Minibinder variants against a Bacteroidales helix-turn-helix domain protein

A tyrosine, offering both an aromatic ring and a hydroxyl group, stands out in the largely helical binding site of our target, a helix-turn-helix domain protein from Bacteroidales. All structures and binding effects here are computed, not measured.

Target sequence: MENKSLGMIIREERKKKSLTQAQLGRLIGLKESRVSKIEHGAPITPEVASFILGKMGSALQINVVDKSGFNSEESDFVVSVINNFADEKKVPLTQAYSYIVTFKGMDFLRQYQDIEKTLSNQEIVNDVSRVCANNGGRL

Starting binder sequence: SKTPEEIVQDYFGKVETLYALLTELENTPKRNSPLTARNKRILRHLIREYTANYKEAVRRAAQ

Folding the sequences together gives this model.
């Protein structure tokens, strides 16, 4: 999923509700051409976007999230480790993710990823499992 | 044991972490390898699951 502008969020919701740009324009008191400009990135405030979405029966939610502390390659590695952990321990992905996060396995991967990347998948899973167990985990 | 409010915060935090990981993979200028494509699918699956858990935890905390 890519980051979306407010205009793209409006466009996607309009399409989901099976409305044309002209129909949305009538709901919000704007000409079709203005709706098109908004959807293609003309500046609007979050308050205006929320109003427009509200006319389509939807609400705008904005969340601030911290960066993961991982770059793209590190993110691929971490997700691969979670997947391999689930496979090797024969647990669902949800259980593996919760376990690794809860018992400091994510912190371990963040700190030691450069070293762990040189190891086999089995060695990595064993290291993560040991770290989690040492931090109170019982899988 | 955790309070209902702590359970809500734990599930929300898990969703935030997954979304941050997905955002990093989606914002890279590098192309999607088959591995990256699989990992994005895994993340989207997990986000759906933990969003549902978050919503249920909110509902239970309101009881």
């Amino acid at each position: 999923m890519e980051n979306k502008s407010l205009g793209m969020i409006i466009r996607e919701e309009r399409k989901k509700k099976s409305l044309t740009q002209a129909q949305l324009g009538r709901l919000i008191g704007l000409k079709e051409s203005r709706v098109s400009k908004i959807e293609h990135g003309a500046p609007i405030t979050p308050e205006v976007a929320s109003f427009i979405l509200g006319k389509m029966g939807s609400a705008l939610q904005i969340n601030v999230v911290d960066k993961s502390g991982f770059n793209s390659e590190e993110s691929d590695f971490v997700v691969s480790v979670i997947n391999n952990f689930a496979d090797e321990k024969k647990v669902p992905l949800t259980q593996a993710y919760s376990y690794i996060v809860t018992f400091k396995g994510m912190d371990f991967l963040r700190q030691y990823q450069d070293i762990e990347k040189t190891l086999s998948n089995q060695e990595i899973v064993n290291d993560v499992s040991r770290v989690c167990a040492n931090n109170g985990g019982r899988l | 044991s955790k309070t209902p409010e702590e359970i809500v915060q734990d599930y929300f935090g898990k969703v935030e972490t997954l979304y941050a990981l997905l955002t990093e993979l989606e914002n890279t200028p590098k192309r999607n390898s088959p591995l990256t494509a699989r990992n994005k699918r895994i993340l989207r699956h997990l986000i759906r699951e933990y969003t549902a858990n978050y919503k249920e935890a909110v509902r239970r905390a309101a009881q």

The 63-residue binder meets the target with two helices and their connecting loop. Helix 1 lies against target Tyr97, Phe70 and Ser75, and helix 2 runs from target Asp76 to Thr94. Each variant is made from, and compared with, the best design so far, called the working design.

Problem. Would one expect Glu26Asn to bind less well than the starting design?

Solution. No, comparable binding is predicted, and the mutation is dropped. Glu26, on helix 1, only grazes target Met1 and Glu2, and asparagine makes no lasting contact, so little seems at stake.

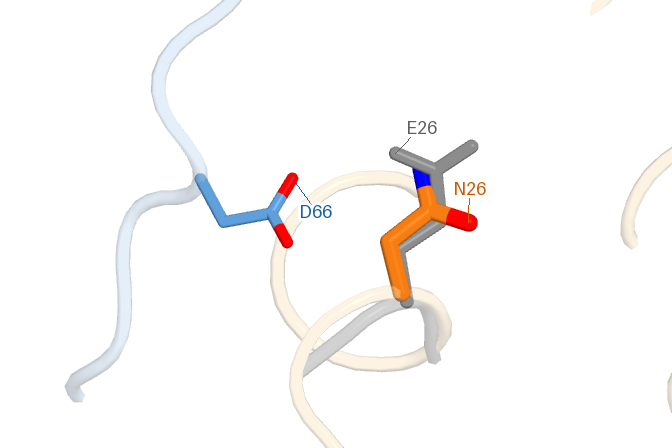
Glu26Asn, with the old side chain in gray, the new one in orange and target Asp66 in blue. The close-ups each come from a single predicted structure, whose polar contacts are dashed; only those that persist from model to model count as bonds in the text.

Problem. Is Lys14Gln likely to strengthen binding?

Solution. No, it is predicted to be neutral and is not kept. On helix 1, lysine rests against target Tyr97 and Ser98. Glutamine hydrogen-bonds to Tyr97 but leaves Ser98, and the binder shifts, its Leu25 losing target Ser72. These changes may cancel out.

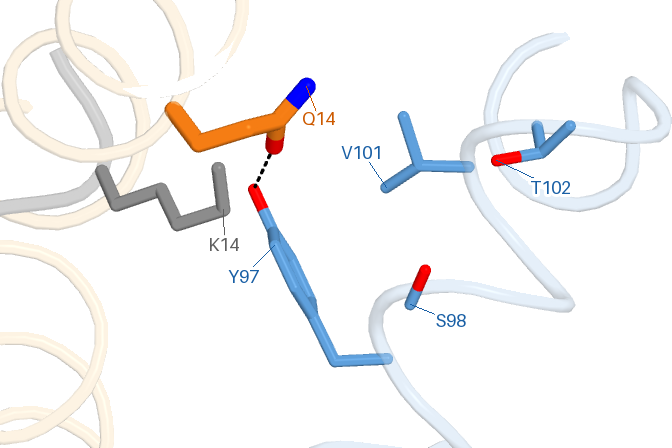
Lys14Gln with target Tyr97, Ser98, Val101 and Thr102.

Problem. Could Glu26His/Leu46Met/Glu49Ile boost affinity?

Solution. No, predicted binding falls, and the starting design stays. On helix 2, Leu46 sits against target Leu93 and Thr94, and Glu49 against Thr94. The variant cannot be placed reliably, so no contact or single mutation explains the loss.

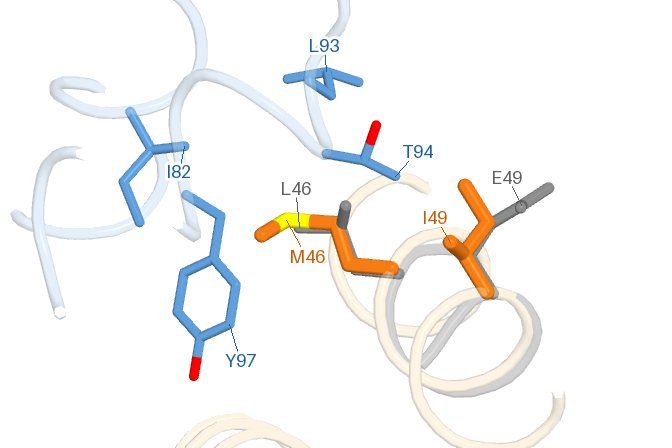
Leu46Met and Glu49Ile with target Leu93, Thr94 and Tyr97.

Problem. How would Glu24Ala change the interaction?

Solution. It is predicted to strengthen it greatly, and this variant becomes the working design. Alanine keeps glutamate's contacts from helix 1 to target loop residues Phe70 and Asn71, and binder Ala20 now reaches Phe70 too. A small nonpolar group probably lets the helix settle against the ring without the cost of partly burying a charge.

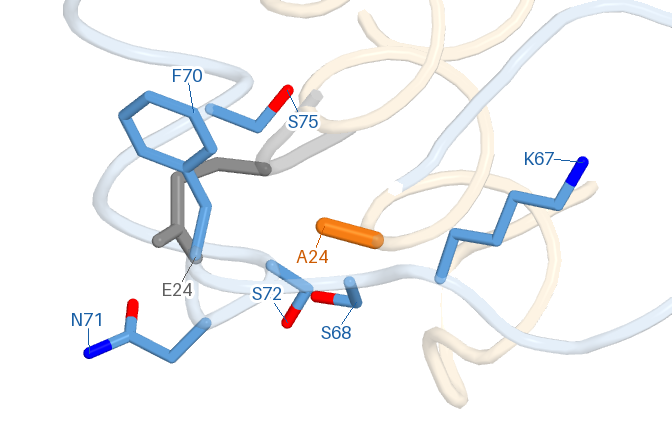
Glu24Ala with target Phe70, Asn71 and their neighbors.

Problem. Is Asn39Asp a gain or a loss for binding?

Solution. A large predicted loss, so asparagine stays. From helix 2, Asn39 hydrogen-bonds to target Ser80 and to both the backbone and side chain of Asp76, while touching Val79. The variant has no dependable pose. Aspartate lacks the amide's hydrogen-bond donor and would probably repel Asp76.

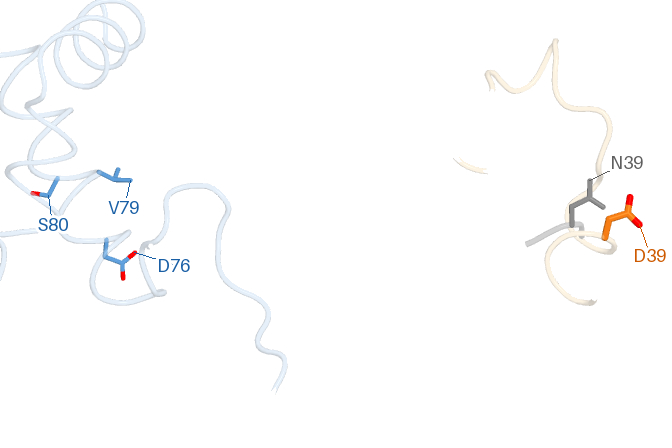
Asn39Asp with target Asp76, Val79 and Ser80.

Problem. Would one expect Tyr50Thr to bind less well than the working design?

Solution. No, far better binding is predicted, and Tyr50Thr joins Glu24Ala in the working design. Tyr50, on helix 2, hydrogen-bonds to the backbone of target Thr94 and leans on Thr94 and Tyr97, whereas threonine hardly reaches either. However, binder His45 now meets target Leu93, and binder Glu49 gains a hydrogen bond to Thr94. The bulky ring may have kept the rest of the helix from seating well.

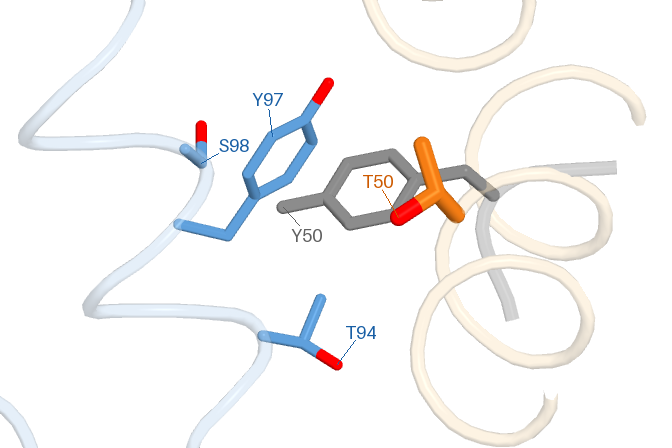
Tyr50Thr with target Thr94, Tyr97 and Ser98.

Problem. Is Lys14Met likely to strengthen binding?

Solution. No, the prediction is neutral, and the working design stands. Methionine preserves the backbone hydrogen bond with target Tyr97 and the packing against Tyr97, Ser98 and Val101, losing a hydrogen bond to Thr102. Lysine's charge therefore seems dispensable.

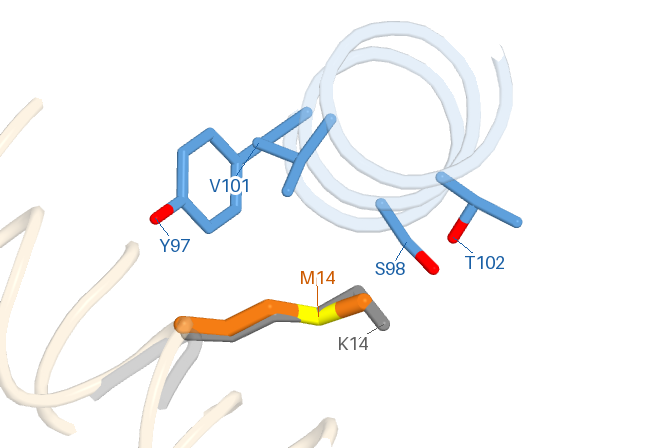
Lys14Met with target Tyr97, Ser98, Val101 and Thr102.

Problem. Could Leu21Tyr boost affinity?

Solution. No, predicted binding drops sharply, so leucine stays. Leu21, on helix 1, nestles among target Phe70, Ser75 and Val78. Tyrosine gains a hydrogen bond to target Glu74, but it loses Phe70 and the binder moves. Its rigid ring is probably too large for this space.

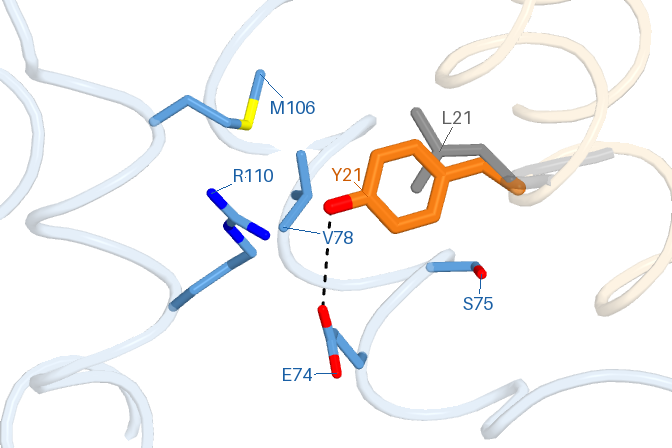
Leu21Tyr with target Glu74, Ser75 and Val78.

Problem. How would Glu16Val change the interaction?

Solution. It is predicted to make little difference and is set aside. Neither side chain at this helix 1 position keeps contact with the target, which probably explains why removing the charge matters so little.

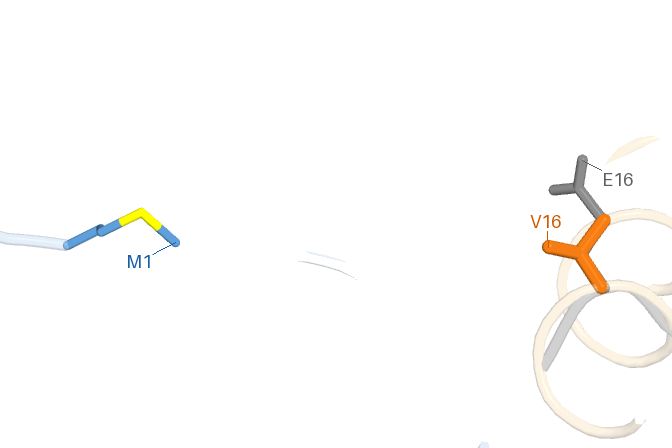
Glu16Val with target Met1.

Problem. Is Leu35Ile a gain or a loss for binding?

Solution. Seemingly neither, by prediction, and it is not kept. Both isomers, on helix 2, merely brush target Asp76 and Ser80. Binder Thr36 gains packing against Asp76, with no evident benefit.

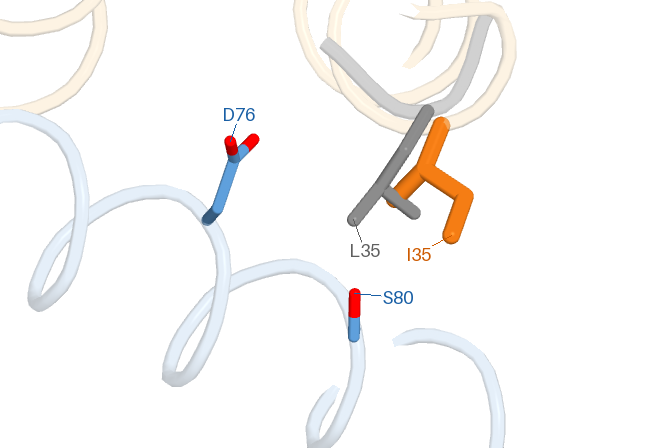
Leu35Ile with target Asp76 and Ser80.

Problem. Would one expect Asn39Ile/His45Glu/Glu49Phe to bind less well than the working design?

Solution. Yes, far weaker binding is predicted, and the variant is dropped. No reliable pose emerges. Isoleucine cannot reproduce Asn39's hydrogen bonds to target Asp76 and Ser80, nor phenylalanine Glu49's bond to target Thr94, and Glu45 would put a charge beside target Leu93. Any of these could contribute.

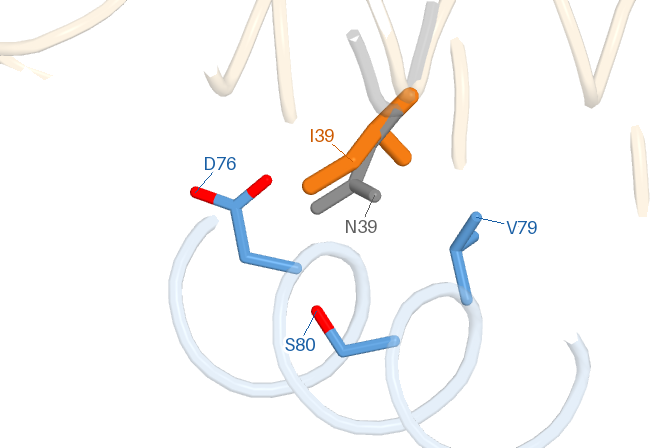
Asn39Ile with target Asp76, Val79 and Ser80.

Problem. Is His45Tyr likely to strengthen binding?

Solution. No, it is computed to be about neutral, so histidine stays. Either ring can lie against target Leu93. Binder Thr36 gains packing against target Asp76 while binder Glu49 loses its hydrogen bond to target Thr94, possibly an even trade.

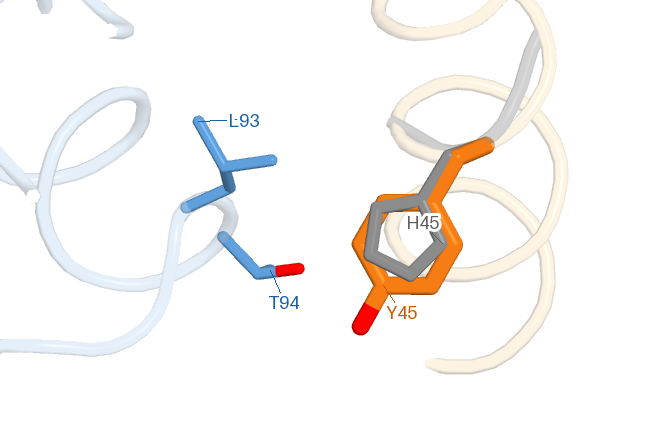
His45Tyr with target Leu93 and Thr94.

Problem. Could Leu21Met/Thr50Asn/Ala57Leu boost affinity?

Solution. No, it is predicted to reduce binding and is not adopted. Met21 retains leucine's packing against target Phe70, Ser75 and Val78, but not its backbone hydrogen bond with Ser75. Asn50, like threonine, only skims target Thr94 and Tyr97, and position 57 on helix 2 still makes no lasting contact. Binder Glu49 also loses its bond to Thr94. The lost bonds may matter, but no one mutation can be blamed.

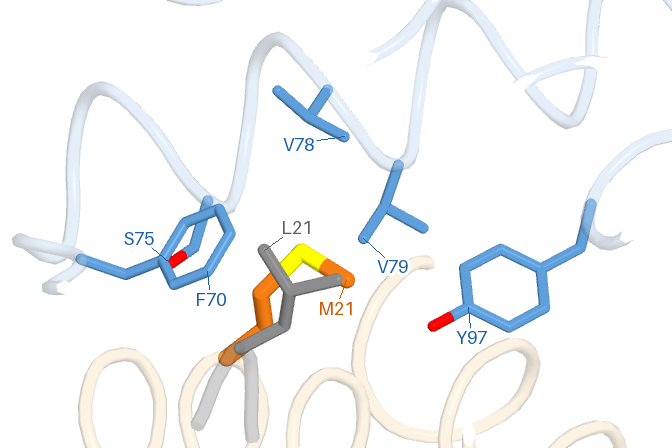
Leu21Met with target Phe70, Ser75 and Val78.

Problem. How would Leu21Gln change the interaction?

Solution. It is predicted to weaken it severely, and the working design stands. The variant's placement is uncertain, but a polar amide is plausibly a poor substitute for leucine against the hydrophobic target residues Phe70 and Val78.

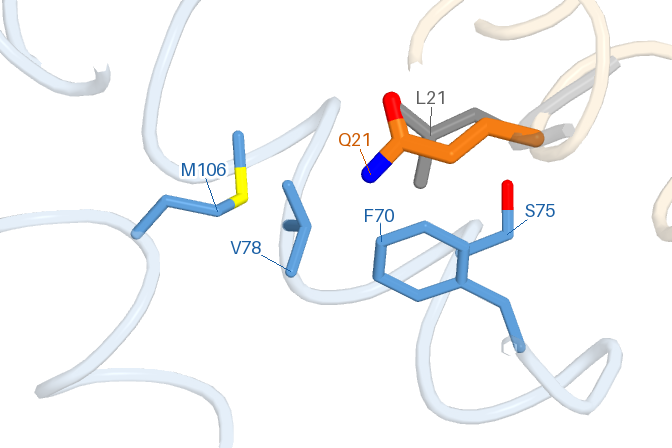
Leu21Gln with target Phe70, Ser75, Val78 and Met106.

Problem. Is Thr17Ser/Leu25Thr/Asn39Tyr a gain or a loss for binding?

Solution. A large predicted loss, so it is discarded. On helix 1, Thr17 touches target Phe70, and Leu25 covers target Ser72, Ser75 and Asp76. Shortening both could thin that packing, while tyrosine could disrupt Asn39's hydrogen bonds. With three mutations and no trustworthy pose, the cause remains open.

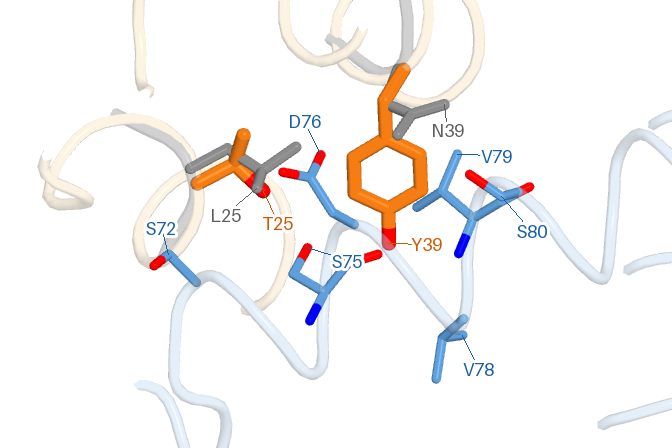
Asn39Tyr and Leu25Thr with target Ser72, Ser75, Asp76 and Ser80.

Problem. Would one expect Leu25Gln to bind less well than the working design?

Solution. Yes, weaker binding is expected, and leucine stays. Glutamine trades leucine's packing for hydrogen bonds to target Ser75 and Asp76. Meanwhile binder Thr28 leaves target Ser72, and binder Thr36 and Arg38 lose their hydrogen bonds to target Asp76 and Ser80, respectively. The new bonds apparently do not repay these losses.

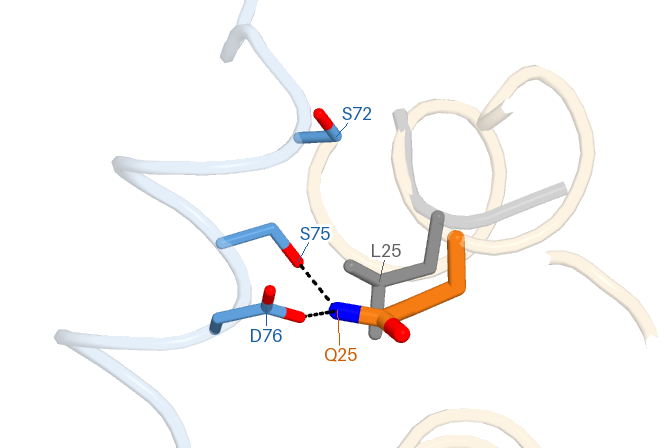
Leu25Gln with target Ser72, Ser75 and Asp76.

Problem. Is Lys14Met/Leu25Ser/Asn39Asp likely to strengthen binding?

Solution. No, it is predicted to weaken binding greatly and is dropped. Its contacts cannot be modelled with confidence. Alone, Lys14Met is neutral and Asn39Asp very damaging, so a negative charge facing target Asp76 is the leading suspect, perhaps compounded by the loss of Leu25's packing.

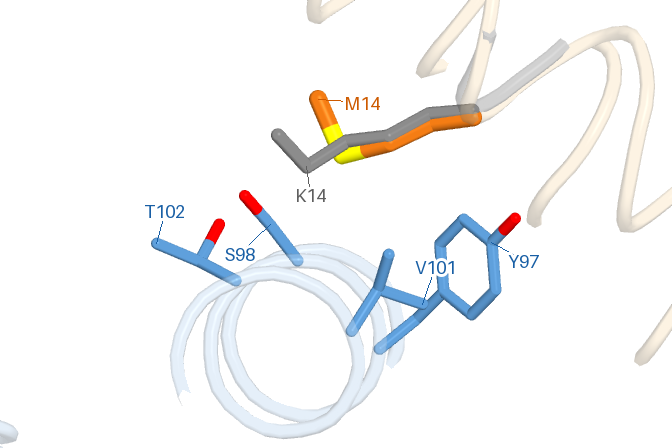
Lys14Met with target Tyr97, Ser98, Val101 and Thr102.

Problem. Could Lys14Met/Tyr19Lys/Leu21Met boost affinity?

Solution. Yes, predicted binding improves, and this variant becomes the working design. Met14 keeps its contacts with target Tyr97, Ser98 and Val101, and Met21 its packing against target Phe70, Ser75 and Val78, though hydrogen bonds with Thr102 and Ser75 disappear. Position 19, also on helix 1, has no stable contact before or after. The contacts do not explain the gain, and the credit belongs to the combination.

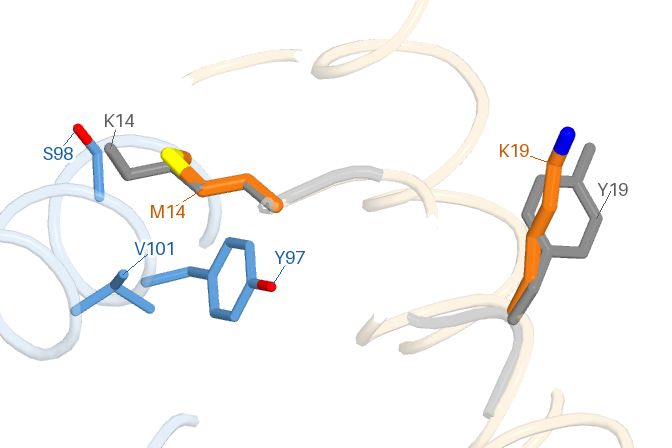
Lys14Met and Tyr19Lys with target Tyr97, Ser98 and Val101.

The best design overall is Lys14Met/Tyr19Lys/Leu21Met/Glu24Ala/Tyr50Thr. It has a confidently modelled interface and is predicted to bind far better than the start.

Final binder sequence: SKTPEEIVQDYFGMVETLKAMLTALENTPKRNSPLTARNKRILRHLIRETTANYKEAVRRAAQ

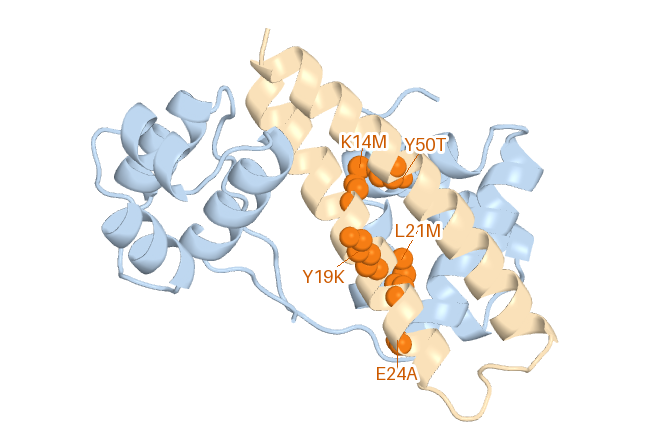
The final complex, with the target in pale blue, the binder in pale orange and side chains that differ from the start as orange spheres.

On binder helix 1, the predictions favor mostly nonpolar side chains: a small alanine at 24 beside target Phe70, leucine or methionine at 21 against Phe70 and Val78, and leucine at 25 over Ser72, Ser75 and Asp76. At 14, the long chain of either lysine or methionine suits target Tyr97.

On helix 2, they favor asparagine at 39, hydrogen-bonded to target Asp76 and Ser80 alongside binder Thr36 and Arg38. Hydrophobic residues at 42, 43 and 46 cover target Val79 and Leu93, and threonine in place of tyrosine at 50 appears to help positions 45 and 49 engage. Avoid aspartate at 39, tyrosine or glutamine at 21, glutamate at 24 and glutamine at 25. Against this target, the predictions tend to favor a well-fitting side chain over one that adds a hydrogen bond at the expense of packing.